Mutating an antibody Fv against a DUF2922 protein

The target was a DUF2922 domain-containing protein from Clostridiaceae, possibly a single domain of it.

Target sequence: MNQRLELNFVKTDGAGARISLPNPDTSLEAEAVQNAMEAMIATDVFAPGGVALAAAQSARIVTTEITELDFEV

Starting Fv, numbered sequentially along each chain: VH: QVQLVQSGAEVKKPGSSVKVSCKVSGGSSISYLINWVRQAPGQGLEWMGRIIHYRGITNYAQKFQGRVTITADESTSTAYMELSSLRSEDTAVYYCARPIFSSGSDIWGQGTMVTVSS VL: DIQMTQSPSSLSASVGDRVTITCQASQDIDGWLNWYQHKPGKAPNLLISDADTLATGVPSRFSGSGSGTHFTFTISSLQPEDIATYYCQHGVSPSGTTFGQGTKLEIK

This is the structural model for those sequences.
């Protein structure tokens, strides 16, 4: 399985921002992720598209599963 | 168990103002974002604005720009929405809402009925 | 401004039916799409966030899919308690957020 952690933020202009991290620790609890996102906001160094982060909106672990079909070519 | 408790119903005259409160109670993990949404009788849901209280950032729907003011008081865990220059079309149920990060959901206040009549 | 157009505006279905509601955005919204259920006398209830993520405690018969400008909400087997108006919502932009006009779902 291929997994990523999607962090969803609202920026200071009201637009959304997604930050994806590969290979997340699947034992992460929601509170720990929220605390990390709040720390990212507080450091004020993340500015996707030149606009600072303002609030954490949500986070999710996205799992991609690929099943190859067996065809003769 | 976070709850949003709104102030009670109000009857207002045209041209006056209303200020609806939204108190966050329970839990220490408070979202830094509060949305305000209304629904007039027979109408759909209409977003009015929001506040991100951590930095005091507000965003207002264009329709309400100049008439709506959204504020928050962190010491009382209460957000406020004030709508001025009331018209009969502002008769609606007003809701506050915030994300519940740990559940991937949100929570809404019980709604505040505001009636604007002569 | 981003406009959200739902289809259909109203729908009647029988218990056990598969129900599909669509939502079209006037521009690419990058999956920032929520689905709400709203019953009379109650606050709106978030069912799906980020186009396809089921909120905690929401029954698995509800699902969402889509990206870009076109999104689909599905109830796999309609239950009597699913009578409500359903709204899509674009959750983030500099101009704020926008709800679709709603889809009223009734049981035949």
């Amino acid at each position: 399985m291929n997994q990523r952690l999607e962090l969803n933020f609202v920026k200071t202009d009201g637009a959304g921002a997604r930050i994806s991290l590969p290979n997340p620790d699947t034992s992460l609890e929601a509170e720990a992720v929220q605390n990390a996102m709040e720390a990212m906001i507080a450091t004020d160094v993340f500015a996707p598209g030149g606009v600072a982060l303002a609030a954490a909106q949500s986070a999710r672990i996205v799992t991609t599963e690929i099943t190859e079909l067996d065809f003769e070519v | 168990q976070v709850q949003l408790v709104q102030s009670g119903a109000e009857v207002k005259k045209p041209g006056s103002s209303v200020k609806v409160s939204c108190k966050v109670s329970g839990g220490s993990s408070i979202s830094y974002l509060i949305n305000w949404v209304r629904q007039a009788p027979g109408q759909g849901l209409e977003w009015m604005g929001r506040i991100i209280h951590y930095r005091g950032i507000t965003n207002y729907a264009q329709k309400f720009q100049g008439r709506v003011t959204i504020t928050a008081d962190e010491s009382t865990s209460t957000a406020y929405m004030e709508l001025s220059s009331l018209r009969s079309e502002d008769t609606a149920v007003y809701y506050c809402a915030r994300p519940i990060f740990s559940s991937g959901s949100d929570i809404w206040g019980q709604g505040t009925m505001v009636t604007v009549s002569s | 401004d981003i406009q959200m157009t739902q289809s259909p505006s109203s729908l009647s279905a029988s218990v056990g039916d598969r129900v599909t509601i669509t939502c079209q955005a006037s521009q690419d919204i990058d999956g920032w799409l929520n689905w709400y259920q709203h019953k009379p006398g109650k606050a709106p209830n978030l069912l799906i966030s980020d186009a396809d993520t089921l909120a905690t405690g929401v029954p698995s018969r509800f699902s969402g899919s889509g990206s870009g400008t076109h999104f689909t909400f599905t109830i796999s087997s309609l239950q009597p308690e699913d009578i409500a108006t359903y709204y899509c919502q674009h959750g983030v932009s500099p101009s704020g957020t926008t709800f679709g006009q709603g889809t009223k779902l009734e049981i035949k």

All structures and binding effects described here came from computational prediction, not from laboratory measurement.

The first trial was heavy-chain N59H in CDR-H2, where the asparagine only grazed target G14. The predicted takeaway was improved binding, and the variant became the working design. The histidine hydrogen-bonded to the backbone of target T12 and G14 and lay against D13 and G14. Its larger polar ring probably reached a loop that asparagine had scarcely engaged.

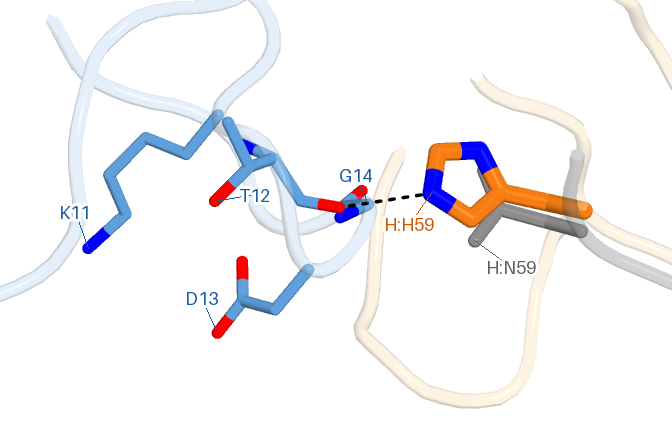
Heavy-chain N59H near target T12, D13 and G14, with the old side chain gray, the new one orange and target residues blue. Dashes in these pictures mark polar contacts in a single prediction; the text goes by what most predictions agree on, which may be fewer bonds.

Trial 2 was heavy-chain F101L in CDR-H3. The phenylalanine had rested against target Q34, M37, Q57, S58 and A59. Relative to the working design, predicted affinity stayed about level, and the mutation was not kept. Leucine gave up target M37 and A59 but reached A56, suggesting that an aliphatic side chain could replace the ring.

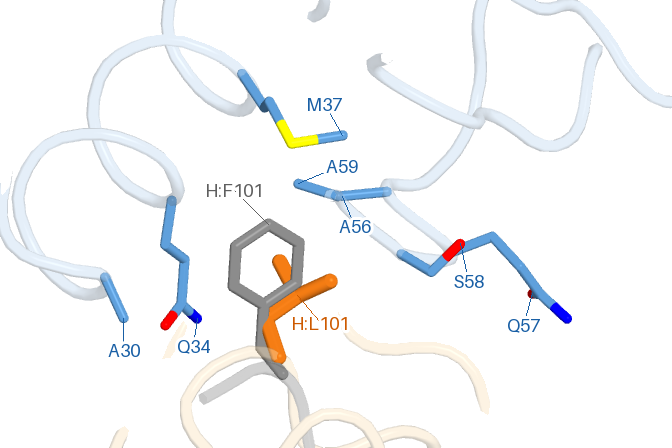
Heavy-chain F101L with target Q34, M37 and A56 to A59.

Trial 3 combined heavy-chain Y54R/P99A. The tyrosine had leaned on target I41, and the proline had brushed Q57. The pair weakened modelled binding and was dropped. Neither replacement held a steady contact, and heavy-chain F101 lost target Q57 and S58, although nearby serines found new partners. Arginine may have suited the hydrophobic I41 poorly, or losing proline may have loosened CDR-H3.

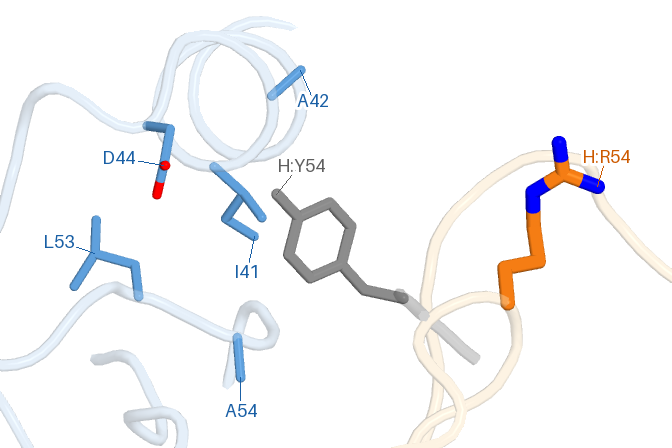
Heavy-chain Y54R with target I41, A42 and D44.

Trial 4 was light-chain V92H in CDR-L3, where valine sat against target A15 and G16. The variant was predicted to bind about equally well and was set aside. Histidine kept those contacts and added target Q57, so touching more of the target did not by itself bring a gain.

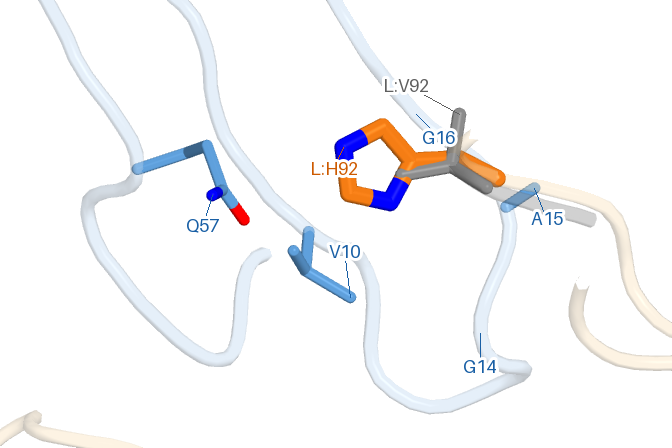
Light-chain V92H with target A15, G16 and Q57.

Trial 5 paired heavy-chain Y32A/F101I. The CDR-H1 tyrosine had only skimmed target Q34, while the phenylalanine covered Q34, M37 and Q57 to A59. Computed affinity increased, making this the working design. A32 made no steady contact, and I101 met target Q34 and A56 to S58. Heavy-chain L33 gained target A55, P99 gained Q57, and R55 bonded to the L53 backbone, though H59 lost its bond to G14. Leucine had touched the same residues as I101 without benefit, so the gain may have come from isoleucine's shape, the removal of the tyrosine, or both.

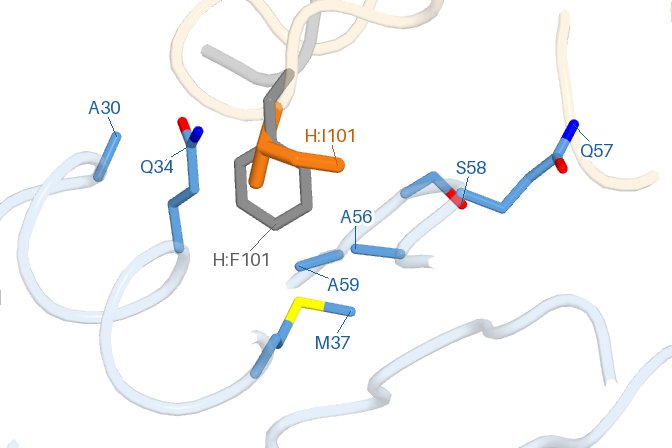
Heavy-chain F101I with target Q34, M37 and A56 to A59.

Trial 6 joined heavy-chain I101T to light-chain T53L. The isoleucine had contacted target Q34 and A56 to S58, and the CDR-L2 threonine had hydrogen-bonded to R60. Here the prediction was a sharp deterioration in binding, and both were discarded. T101 retained only target S58, while L53 touched R60 without the bond. Lost nonpolar bulk and a lost hydroxyl were both plausible causes.

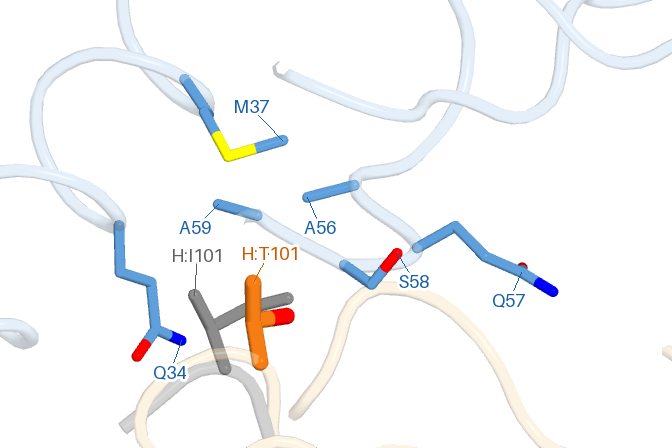
Heavy-chain I101T with target Q34 and A56 to S58.

Trial 7 was light-chain G91L/V92G. The glycine had no steady partner, and the valine lay against target G16. Against the working design, the pair raised predicted affinity, and it was carried forward. L91 reached target Q57, and G92 formed a backbone-to-backbone hydrogen bond with G16. Light-chain S93 lost its backbone bond to target G14, but heavy-chain H59 regained its own bond there, and heavy-chain S102 met A30. Shifting the bulk along by one position may have let CDR-L3 fit the target strand more closely.

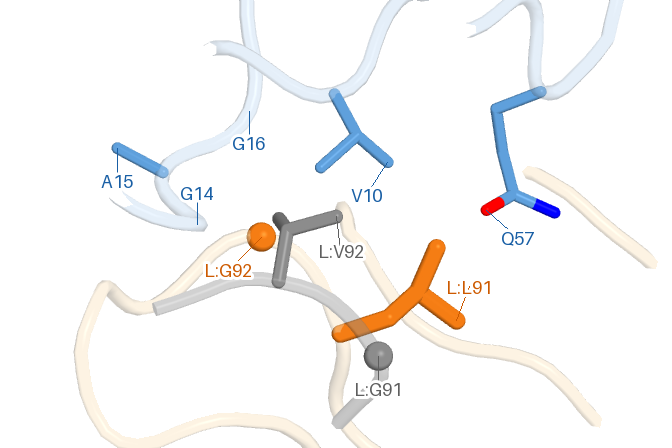
Light-chain G91L/V92G with target G14 to G16 and Q57.

Trial 8 was light-chain P94K, replacing a proline that rested on target A15. This left modelled binding essentially as it was, and proline stayed. Lysine kept target A15 and formed a salt bridge with D13. Exposed salt bridges often gain little over contact with water, which may have been the case here.

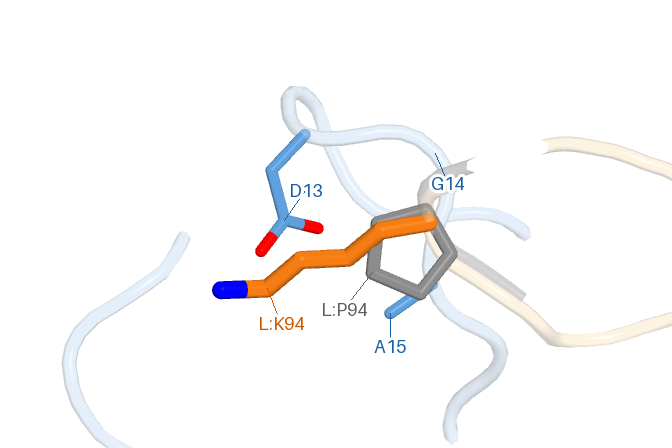
Light-chain P94K with target D13, G14 and A15.

Trial 9 combined heavy-chain S102T with light-chain D30E. The serine had touched target A30, and the CDR-L1 aspartate had held R18 through a salt bridge and a backbone hydrogen bond. The variant was expected to bind worse and was not retained. T102 still met target A30, but E30 only grazed R18. Light-chain L91 lost target Q57, while heavy-chain I101 gained M37 and A59. Glutamate preserved the charge, so its extra length may have spoiled the pairing with R18.

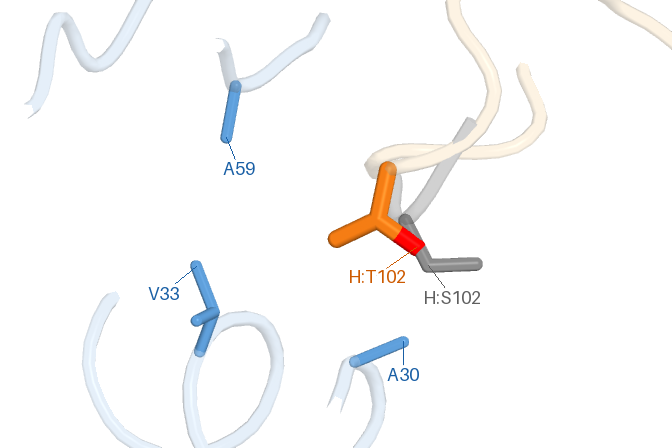
Heavy-chain S102T with target A30, V33 and A59.

Trial 10 was light-chain D30E/D50Y. Both aspartates had formed salt bridges with target R18, and D50, in CDR-L2, also bonded to N8 and touched R60. Computed affinity fell far below that of the working design, which stood. E30 had no steady contact, and Y50 lay against target N8 and hydrogen-bonded to S58. Leaving R18 without either acidic partner was the likeliest cause.

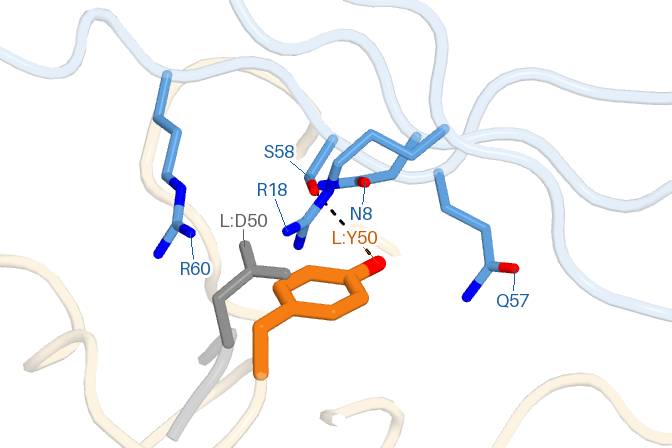
Light-chain D50Y with target N8, R18, S58 and R60.

Trial 11 was light-chain G31I/S93D. The glycine had brushed target R18, and the serine G14 to G16. The predicted result was much poorer binding, and the pair was rejected. Both new residues made only glancing contact, but light-chain D30 lost its hold on target R18, and D50 left R60. Replacing glycine may have distorted CDR-L1, and the new aspartate near target D13 may have added repulsion.

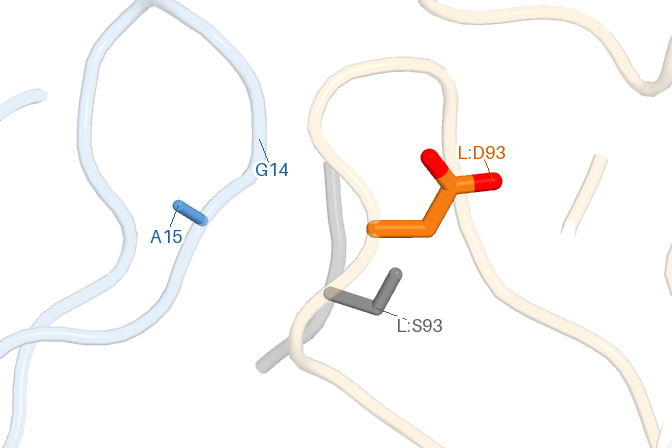
Light-chain S93D with target G14 and A15.

Trial 12 was heavy-chain G104N, at a CDR-H3 glycine that just reached target S58. Predicted affinity remained near that of the working design, which was unchanged. Asparagine skimmed target A59 instead, and heavy-chain S102 lost A30. Neither residue engaged the target much, which probably explained the tolerance.

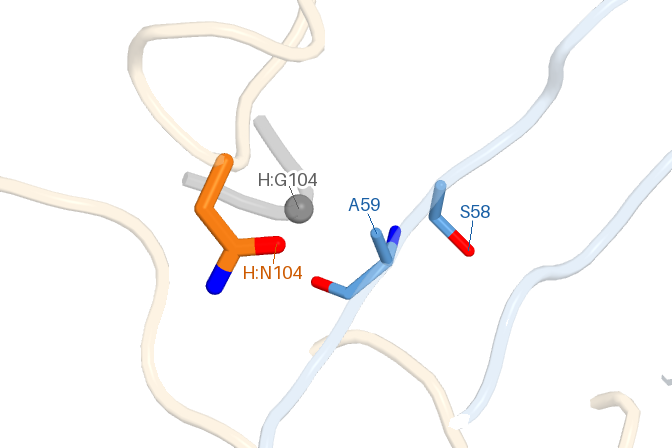
Heavy-chain G104N with target S58 and A59.

Trial 13 joined heavy-chain I101Y to light-chain D50Q. The isoleucine had met target Q34 and A56 to S58, and the aspartate N8, R18 and R60. Together they weakened predicted binding and were dropped. Y101 lost target Q57 and S58 but made a backbone bond with A59. Q50 hydrogen-bonded to target R18 and R60, yet being neutral it could not form the salt bridge. Either the missing charge or the altered fit at 101 could have been responsible.

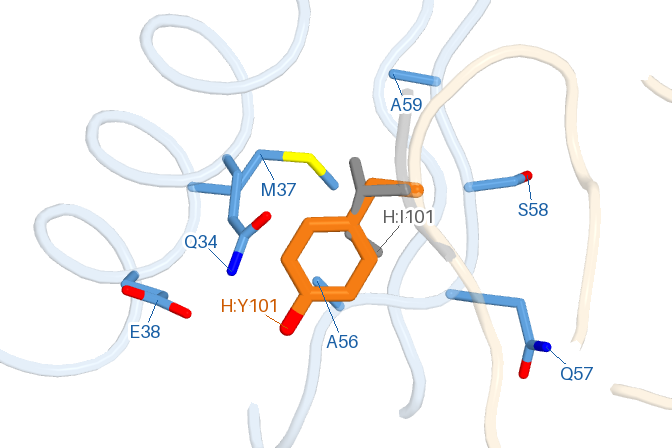
Heavy-chain I101Y with target Q34 and A56 to A59.

Trial 14 was light-chain D52T/L91G. The aspartate had formed a salt bridge with target R60, and the leucine had rested on Q57. This variant was modelled as a weaker binder and was set aside. T52 had no steady partner, and the restored glycine merely brushed target G14. Each mutation removed an interaction, so either might have accounted for the decline.

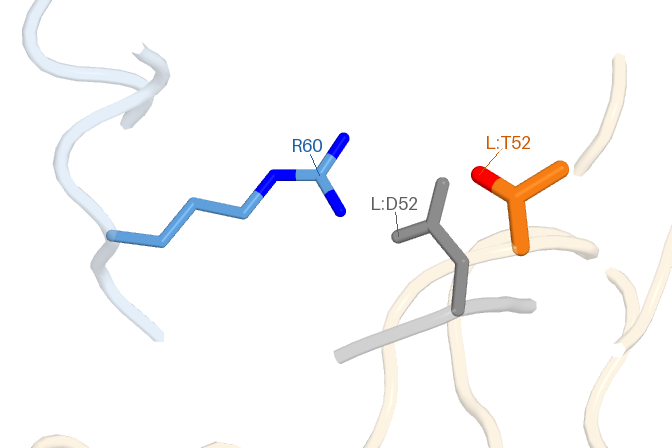
Light-chain D52T with target R60.

Trial 15 was heavy-chain I52G/I57L in CDR-H2. I52 had covered target A54 and A55, and I57 had touched T12. Predicted affinity dropped steeply, and the pair was discarded. The complex could not be modelled reliably, so no new contacts could be assigned. Stripping away the side chain over the alanines was a plausible cause, but was not tested alone.

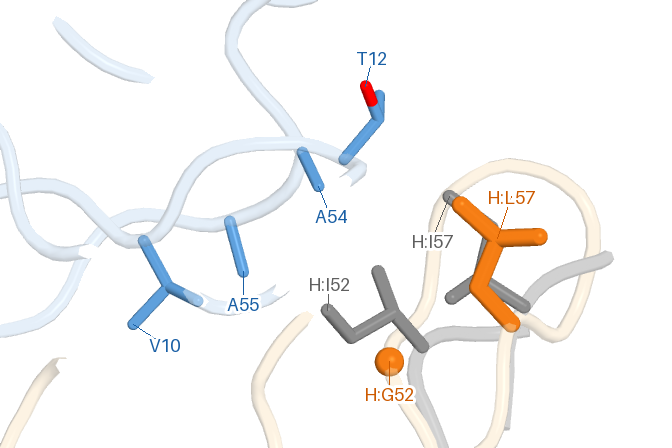
Heavy-chain I52G/I57L with target T12, A54 and A55.

The best design overall came from trial 7 and carried heavy-chain Y32A/N59H/F101I and light-chain G91L/V92G. It was predicted to bind far better than the starting Fv, with moderate confidence in the modelled interface.

Final sequence: VH: QVQLVQSGAEVKKPGSSVKVSCKVSGGSSISALINWVRQAPGQGLEWMGRIIHYRGITHYAQKFQGRVTITADESTSTAYMELSSLRSEDTAVYYCARPIISSGSDIWGQGTMVTVSS VL: DIQMTQSPSSLSASVGDRVTITCQASQDIDGWLNWYQHKPGKAPNLLISDADTLATGVPSRFSGSGSGTHFTFTISSLQPEDIATYYCQHLGSPSGTTFGQGTKLEIK

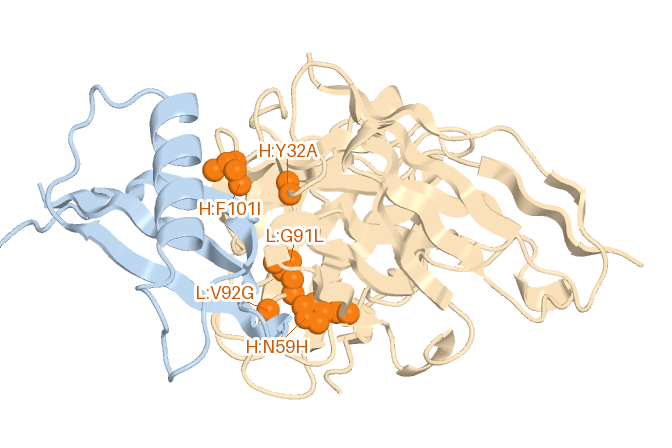
The final complex, with the target pale blue, the binder pale orange and side chains that differ from the start as orange spheres.

The predictions favored acidic residues facing the target's arginines: aspartates at light-chain 30 and 50 for R18, and at 52 for R60, supported by the hydroxyl of light-chain T53. Along target T12 to G16 they favored hydrogen bonds to the backbone, from heavy-chain H59 and light-chain G92. Over target Q34 and A54 to S58 they favored sizeable aliphatic side chains at heavy-chain 52 and 101 and light-chain 91, with heavy-chain Y54 covering target I41. Light-chain W32 and heavy-chain R50 and R55 also carried the interface but were never varied.

Most of this evidence came from paired mutations, and only N59H improved predicted binding in a trial of its own. With that caveat, the predictions argued against lengthening or neutralizing the aspartates, adding bulk at light-chain 31, removing the side chain at heavy-chain 52, or placing a small polar residue at heavy-chain 101.